The target was an AsnC family transcriptional regulator from Actinomycetota.

Target sequence: MDDLDRAILAQLRKDARTSISSIASDLKVARATVQHRITRLENDGTIVGYTVKVNPGSSSNVVRAIMSIATEGNTAKSVVTRLSSSPNVTAVHSTNGKWDLIADIQADSLEEFDKAINEIREMKEISSSETNLLLSTYAF

Starting nanobody sequence, numbered sequentially like the target: QVQLVESGGGLVQPGGRLRLSCAASGFTHIILYMQWYRQSPGTERELVAAILIDRPKPDYGDSVKGRFTISRDNAKTTVYLEMNSLKPEDTATYYCSAFTTRGNYWGRGTQVTVSS

The predicted pose of the binder on its target:
């Protein structure tokens, strides 16, 4: 991935609906070059997909949390794999210090959240964990 | 020693009301939220209501919305379930649960029977 690829990705991150012509004009390259680069980035998996962000509304029941996880021995990769199969785990981060992994958790209700966390807590590869609810989010 | 003690169950006529209490004591980890579940013989446990301890934000099972109210006592980590317009299908053992940063804890349950 070169500097042109990074510049194209930066424009798509701001607005994925930006036209090929607009990107090409802004970056001073041919439209064919931009299309070729985007196609390659999609085909090689650098661009995994496109999505929409939706305002959840003021009455949302969404529960968000961070789960810090310490794994037994050298099992972190297998734990990440099992976490990736959970629909409630939106991301997993490796880290250093006391914890080995931090998982981002999201559920549409406390009941769904409770079930998701208990399933993770039951994993034998996890030596300890700590779950913290995200009560308010201040976005900038 | 961690304890959850439910009280307030009993026999009531249809259309009646009850107030359940659950007192939490002995917790060394932060309680994130407390819940009421119920179970009738031969059925799965069903969420009735949940409330965050740090900020009261209740959540309710669909079958009890508008009839039951969960609340908490700021001073003692006690939660209440006010049950109004009770129906025979509300008959169950009601369990209190505390969901903490490190694990879940359950009370012994209190029986609620709605019968004419």
């Amino acid at each position: 991935m070169d500097d042109l690829d990074r510049a194209i990705l930066a424009q798509l991150r701001k607005d994925a609906r930006t036209s090929i012509s607009s990107i090409a004009s802004d970056l001073k390259v041919a439209r064919a070059t931009v299309q070729h680069r985007i196609t390659r980035l999609e085909n090689d998996g650098t661009i995994v997909g496109y999505t929409v962000k939706v305002n959840p509304g003021s009455s949302s029941n969404v529960v968000r949390a961070i789960m810090s996880i310490a794994t037994e021995g050298n099992t972190a990769k297998s734990v990440v794999t099992r976490l990736s199969s959970s629909p409630n785990v939106t991301a997993v981060h490796s880290t250093n210090g006391k914890w080995d992994l931090i998982a981002d958790i999201q559920a549409d209700s406390l009941e769904e959240f409770d079930k998701a966390i208990n399933e993770i807590r039951e994993m034998k590869e996890i030596s300890s964990s700590e779950t913290n609810l995200l009560l308010s989010t201040y976005a900038f | 020693q961690v304890q959850l003690v439910e009280s307030g169950g009993g026999l009531v006529q249809p259309g009646g009301r009850l107030r359940l209490s659950c007192a939490a004591s002995g917790f060394t980890h932060i309680i994130l939220y407390m819940q009421w579940y119920r179970q009738s013989p031969g059925t799965e446990r069903e969420l009735v209501a949940a409330i965050l301890i740090d900020r009261p934000k209740p959540d309710y099972g669909d079958s009890v919305k508008g009839r039951f109210t969960i609340s908490r006592d700021n001073a003692k980590t006690t939660v209440y379930l006010e049950m109004n317009s009770l129906k025979p299908e509300d008959t169950a053992t009601y369990y209190c649960s505390a969901f903490t940063t490190r694990g879940n804890y359950w009370g012994r349950g209190t029986q609620v029977t709605v019968s004419s």

All structures and binding outcomes described here were computational predictions, not measurements.

## Variant 1: L52V/G103A

In the starting design, the first baseline, binder L52 in CDR2 only grazed target L133, and G103 in CDR3 grazed target R121. When the binder carried L52V/G103A, its predicted affinity rose sharply, and the variant became the baseline.

V52 now packed against target L110, while A103 remained marginal and binder D59 lost a hydrogen bond to the backbone of target L110. The shorter, branched valine may have fitted this hydrophobic patch better, although the two replacements were not separated.

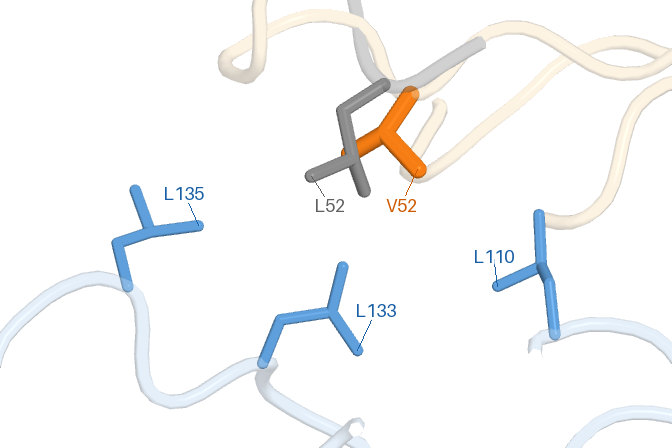
L52V near target L110, L133 and L135, with the old side chain in gray, the new one in orange and target residues in blue. Here and below, any dashes link polar atoms that lie close in one sampled model; the text follows the consensus of the predictions, so the two can differ.

## Variant 2: Y33F/R55Q

Binder Y33 in CDR1 lay against target L110, F113 and D114, hydrogen-bonding to the last, while R55 in CDR2 brushed target V62, V63 and L134. With Y33F/R55Q, the modelled association improved, and both replacements were kept.

F33 retained the packing on target L110 and F113 without the hydrogen bond, and Q55 lay near target L135. Binder A50 and V52 gained packing on target L110 and L133, respectively, and binder N104 bonded to target D114. Closer nonpolar contact plausibly outweighed the lost hydroxyl.

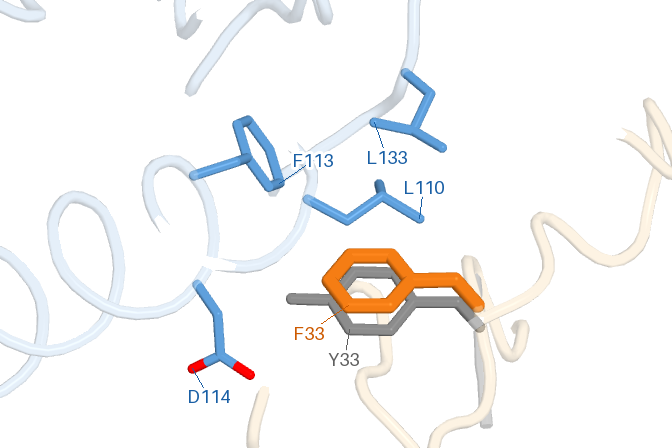
Y33F beside target L110, F113, D114 and L133.

## Variant 3: F33D/V52L

Binder F33 rested on target L110 and F113, and V52 on target L110 and L133. With F33D/V52L in place, predicted binding fell steeply, and the baseline was unchanged.

The binder could not be placed reliably, so its new contacts were unknown. Burying a carboxylate among hydrophobic residues and near acidic target D114 would probably be costly, and the returning leucine may have added to the loss.

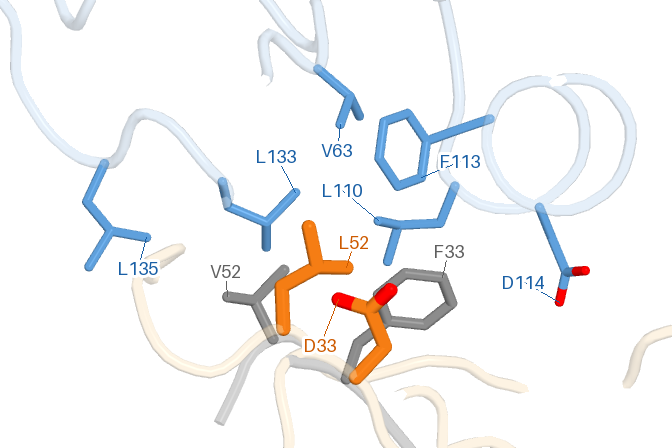
F33D/V52L laid onto the baseline pose, with target V63, L110, F113, D114, L133 and L135.

## Variant 4: F99Y/R102Q

In CDR3, binder F99 packed against target F113, D114, I117 and R121. Binder R102 formed a salt bridge with target E130 and hydrogen bonds with target R121 and S129. When the binder carried F99Y/R102Q, its computed affinity dropped sharply, and the variant was discarded.

No dependable model of the complex emerged. The added hydroxyl may have crowded the target helix, and neutral glutamine could not preserve the salt bridge; either could have contributed.

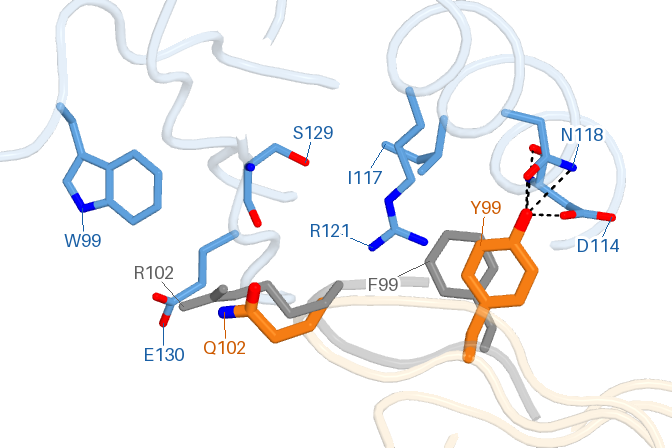
F99Y/R102Q with target W99, D114, I117, N118, R121, S129 and E130.

## Variant 5: I30T/I53M/K57R/N104S

Binder I30 and I53 made no lasting target contact. K57 in CDR2 hydrogen-bonded to the backbone of target S60, and N104 in CDR3 to target D114, N118 and R121. With I30T/I53M/K57R/N104S, the predicted association improved, and all four replacements entered the baseline.

R57 bonded to the backbone of target N61 and V62, whereas T30 and M53 stayed off the interface and S104 only skimmed the former partners of N104. Arginine offers several hydrogen-bond donors and may have gripped this target loop better, but its contribution was not isolated.

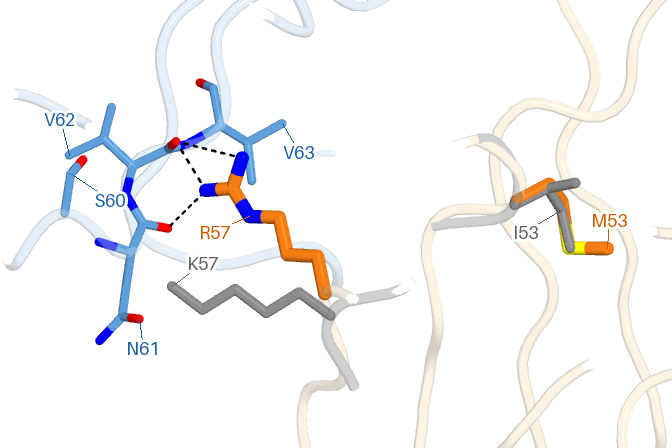
K57R and I53M, shown with target S60, N61, V62 and V63.

## Variant 6: F99N/T100W

Binder F99 covered the target helix from F113 to R121, and its neighbour T100 bonded to target R121 through its backbone. With F99N/T100W in place, modelled binding fell far below the baseline, which was retained.

N99 exchanged packing for hydrogen bonds to target D114 and R121, and W100 kept the backbone bond. Binder Q55 and R102 also lost contacts. The new polar bonds appeared to be a poor substitute for a buried aromatic ring.

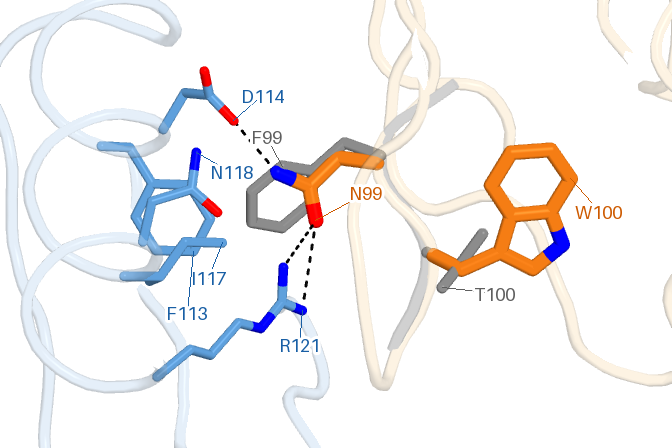
F99N/T100W beside target F113, D114, I117, N118 and R121.

## Variant 7: D54N/F99L

Binder D54 in CDR2 leaned on target L135, and F99 spanned target F113, D114, I117 and R121. When the binder carried D54N/F99L, its predicted affinity fell, and neither replacement was kept.

N54 scarcely reached target L135, and L99 packed only on target F113. Hydrogen bonds shifted elsewhere, including the loss of that between binder Q35 and target D114. Leucine preserved hydrophobicity but probably covered too little of the helix.

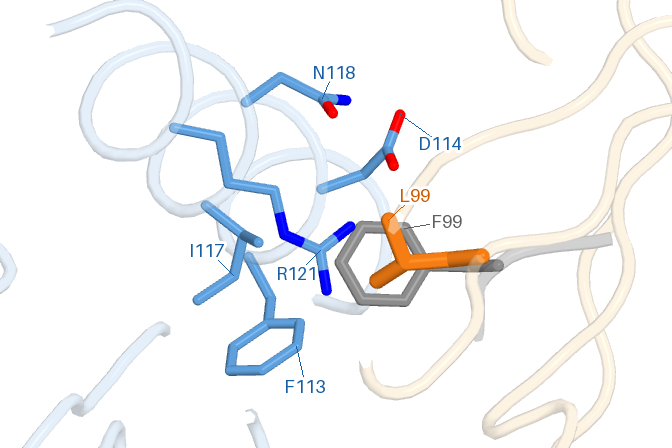
F99L beside target F113, D114, I117, N118 and R121.

## Variant 8: D54L/D59G

Binder D54 packed against target L135, while D59, also in CDR2, lightly touched target S109 and L110. With D54L/D59G, the computed association deteriorated, and the baseline stood.

L54 still met target L135, but G59 made no steady contact. Binder V52 lost its packing on target L133, and Q55 lost a hydrogen bond to the backbone of target L135. These losses suggested a disturbed CDR2, perhaps loosened by the flexible glycine.

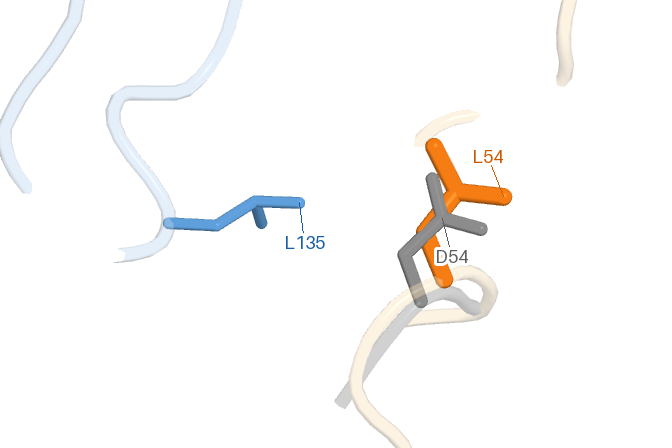
D54L next to target L135.

## Variant 9: R57F/T101I

Binder R57 held the backbone of target N61 and V62. T101 in CDR3 packed on target T131 and used its own backbone to bond with target R121 and T131. With R57F/T101I in place, predicted binding fell heavily, and the variant was set aside.

The resulting pose was too uncertain to interpret. Phenylalanine cannot supply the hydrogen bonds of arginine, and the bulkier isoleucine may have disrupted pairing with the target strand.

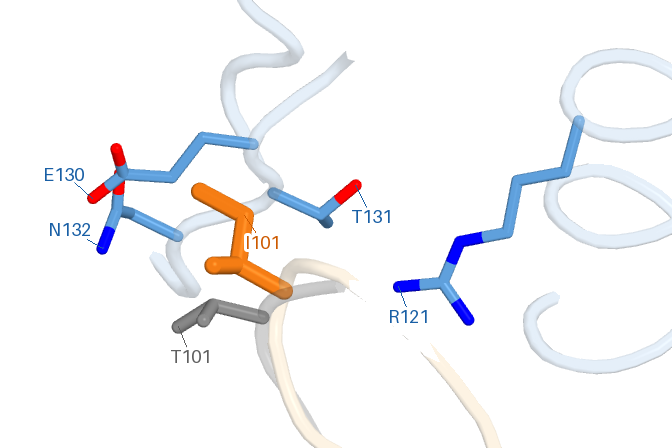
T101I laid onto the baseline pose, with target R121, E130, T131 and N132.

## Variant 10: F33L/Q55V/R57F/R102T

Binder F33 contacted target L110, F113 and D114, and Q55 engaged target L135. Binder R57 bonded to target N61 and V62, and R102 paired with target E130. When the binder carried F33L/Q55V/R57F/R102T, its modelled affinity was far lower, and the baseline remained.

L33 packed only on target F113, V55 and F57 made glancing contacts, and T102 kept just its backbone bond to target R121. New contacts between binder D59 and target L110 apparently could not offset such widespread losses.

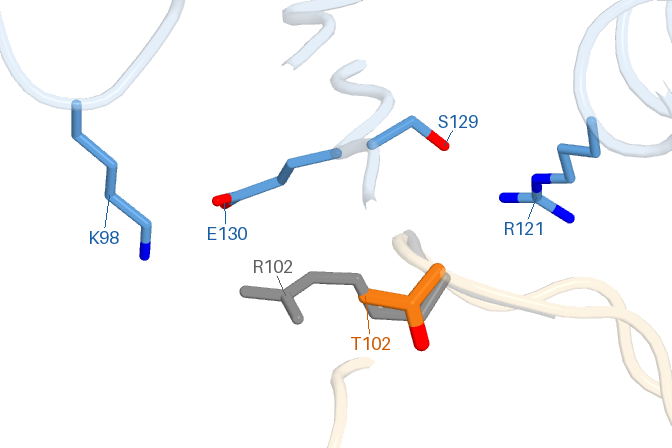
R102T with target K98, R121, S129 and E130.

## Variant 11: A50I/R57Y/D59A/R102K

In CDR2, binder A50 packed on target L110, R57 held target N61 and V62, and D59 grazed target S109 and L110. Binder R102 bridged to target E130, close to the like charge of target K98. With A50I/R57Y/D59A/R102K, the predicted association deteriorated greatly, and nothing was carried forward.

I50 still met target L110, but Y57 and A59 had no stable partners, and binder V52 lost its packing on target L133. K102 kept the salt bridge while losing the bond to target S129. Conserving that charge was thus insufficient, possibly because the grip of CDR2 had weakened.

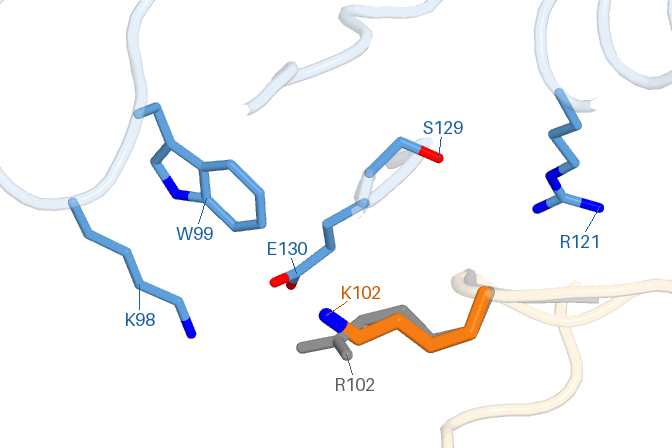
R102K with target K98, W99, R121, S129 and E130.

## Variant 12: L32D/R57G

Binder L32 in CDR1 lay on target strand residues T131 and L133, and R57 bonded to target loop residues N61 and V62. With L32D/R57G in place, computed binding fell sharply, and the variant was dropped.

The model settled on no trustworthy arrangement. Aspartate would put a charge against a largely nonpolar surface, and glycine would remove the side chain that reached the loop, so both were plausible causes.

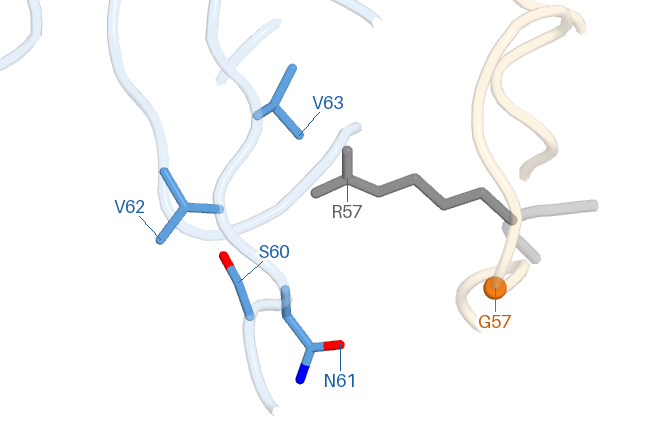
R57G laid onto the baseline pose, with target S60, N61, V62 and V63.

## Variant 13: F33Y/R57K

These replacements restored two starting residues. Binder F33 had packed on target L110, F113 and D114, and R57 had bonded to target N61 and V62. When the binder carried F33Y/R57K, its predicted affinity fell, and the baseline was kept.

Y33 regained its hydrogen bond to target D114, but K57 merely brushed target S60, and binder R102 lost its bonds to target R121 and S129. The result agreed with variants 2 and 5 in suggesting a benefit from F33, R57 or both.

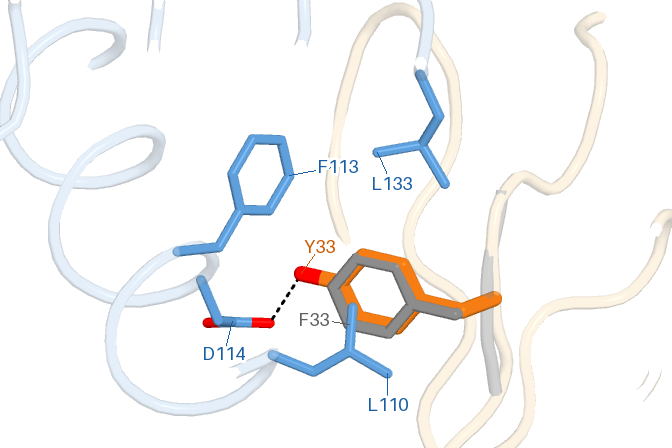
F33Y beside target L110, F113, D114 and L133.

## Variant 14: L32Y/V52T/R57K/T101R

Binder L32, V52 and T101 together covered target L110, T131 and L133, while R57 held target N61 and V62. With L32Y/V52T/R57K/T101R, the modelled association deteriorated severely, and the variant was not adopted.

Y32 packed only on target L133, and T52 only on target L110. K57 bonded instead to the backbone of target S58 and S60, and R101 kept its backbone bonds but no longer packed on target T131. Binder Q55 also lost its hold on target L135. Poorer packing along the strand probably contributed, despite new contacts from binder F99 and S104.

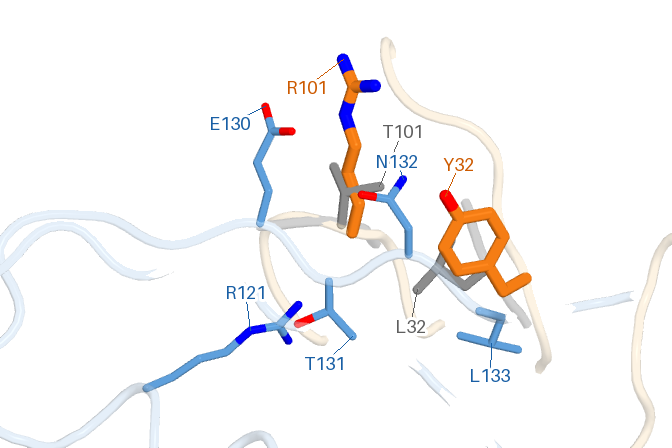
T101R and L32Y with target R121, E130, T131, N132 and L133.

## Variant 15: A50M/R57F

Binder A50 sat against target L110, and R57 bonded to the backbone of target N61 and V62. With A50M/R57F in place, predicted binding fell steeply, leaving the baseline unchanged.

M50 reached both target L110 and E111, but F57 found no lasting partner. Binder V52 lost its packing on target L133, as it had in variant 11, and Q55 lost its bond to target L135. A larger residue at binder position 50 may have displaced its neighbours, compounding the loss of the arginine.

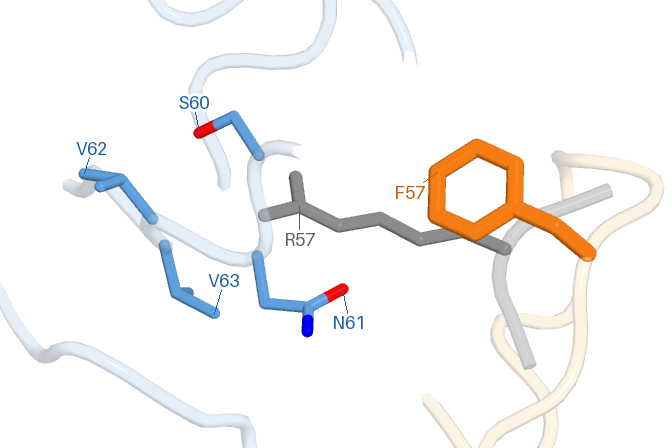
R57F with target S60, N61, V62 and V63.

## Variant 16: R57P/F99H

Binder R57 engaged the target loop at N61 and V62, and F99 the target helix from F113 to R121. When the binder carried R57P/F99H, its computed affinity was much lower, and the variant was discarded.

P57 made no steady contact, and H99 replaced the packing with a hydrogen bond to target D114. Binder Y37 and D59 gained hydrogen bonds, while binder Q35 and R102 lost some. As in variant 6, a polar residue seemed ill suited to position 99, although proline may also have distorted CDR2.

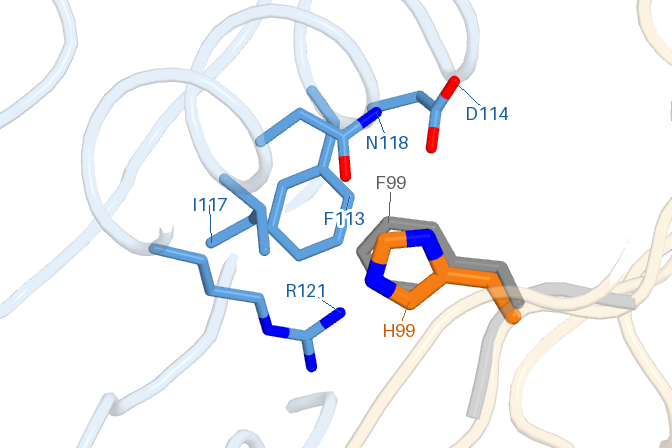
F99H beside target F113, D114, I117, N118 and R121.

## The resulting design and the preferences of the target

The best design overall was variant 5, which carried I30T/Y33F/L52V/I53M/R55Q/K57R/G103A/N104S. It was predicted to bind far better than the starting design, with a confidently modelled interface.

Final sequence: QVQLVESGGGLVQPGGRLRLSCAASGFTHTILFMQWYRQSPGTERELVAAIVMDQPRPDYGDSVKGRFTISRDNAKTTVYLEMNSLKPEDTATYYCSAFTTRASYWGRGTQVTVSS

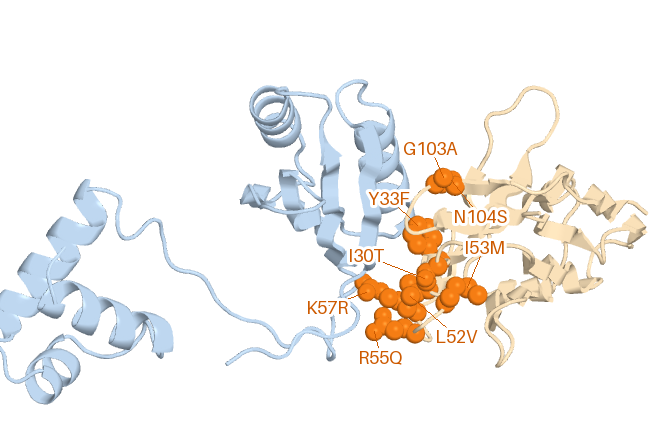
The whole final complex, with the target in pale blue, the binder in pale orange and side chains that differ from the start as orange spheres.

Because replacements always came in groups, preferences at single positions remained inferences. The predictions favored a closely fitted hydrophobic centre: binder F99 across the target helix from F113 to R121, F33 on target L110 and F113, and L32 on target T131 and L133. The small binder residues A50 and V52 completed the packing around target L110.

Around this centre, they favored polar side chains with specific partners: binder R57 for the backbone of target N61 and V62, Q55 for that of target L135, Q35 for target D114, and R102 for target S129 and E130. A compact threonine at binder position 101 combined packing with backbone pairing at target T131.

The predictions disfavored variants that put aspartate at binder position 32 or 33, enlarged A50, or replaced R57, F99, T101 or R102, even with similar residues. Extra hydrogen bonds to target D114 did not rescue any variant that had given up central packing or the arginine at the target loop.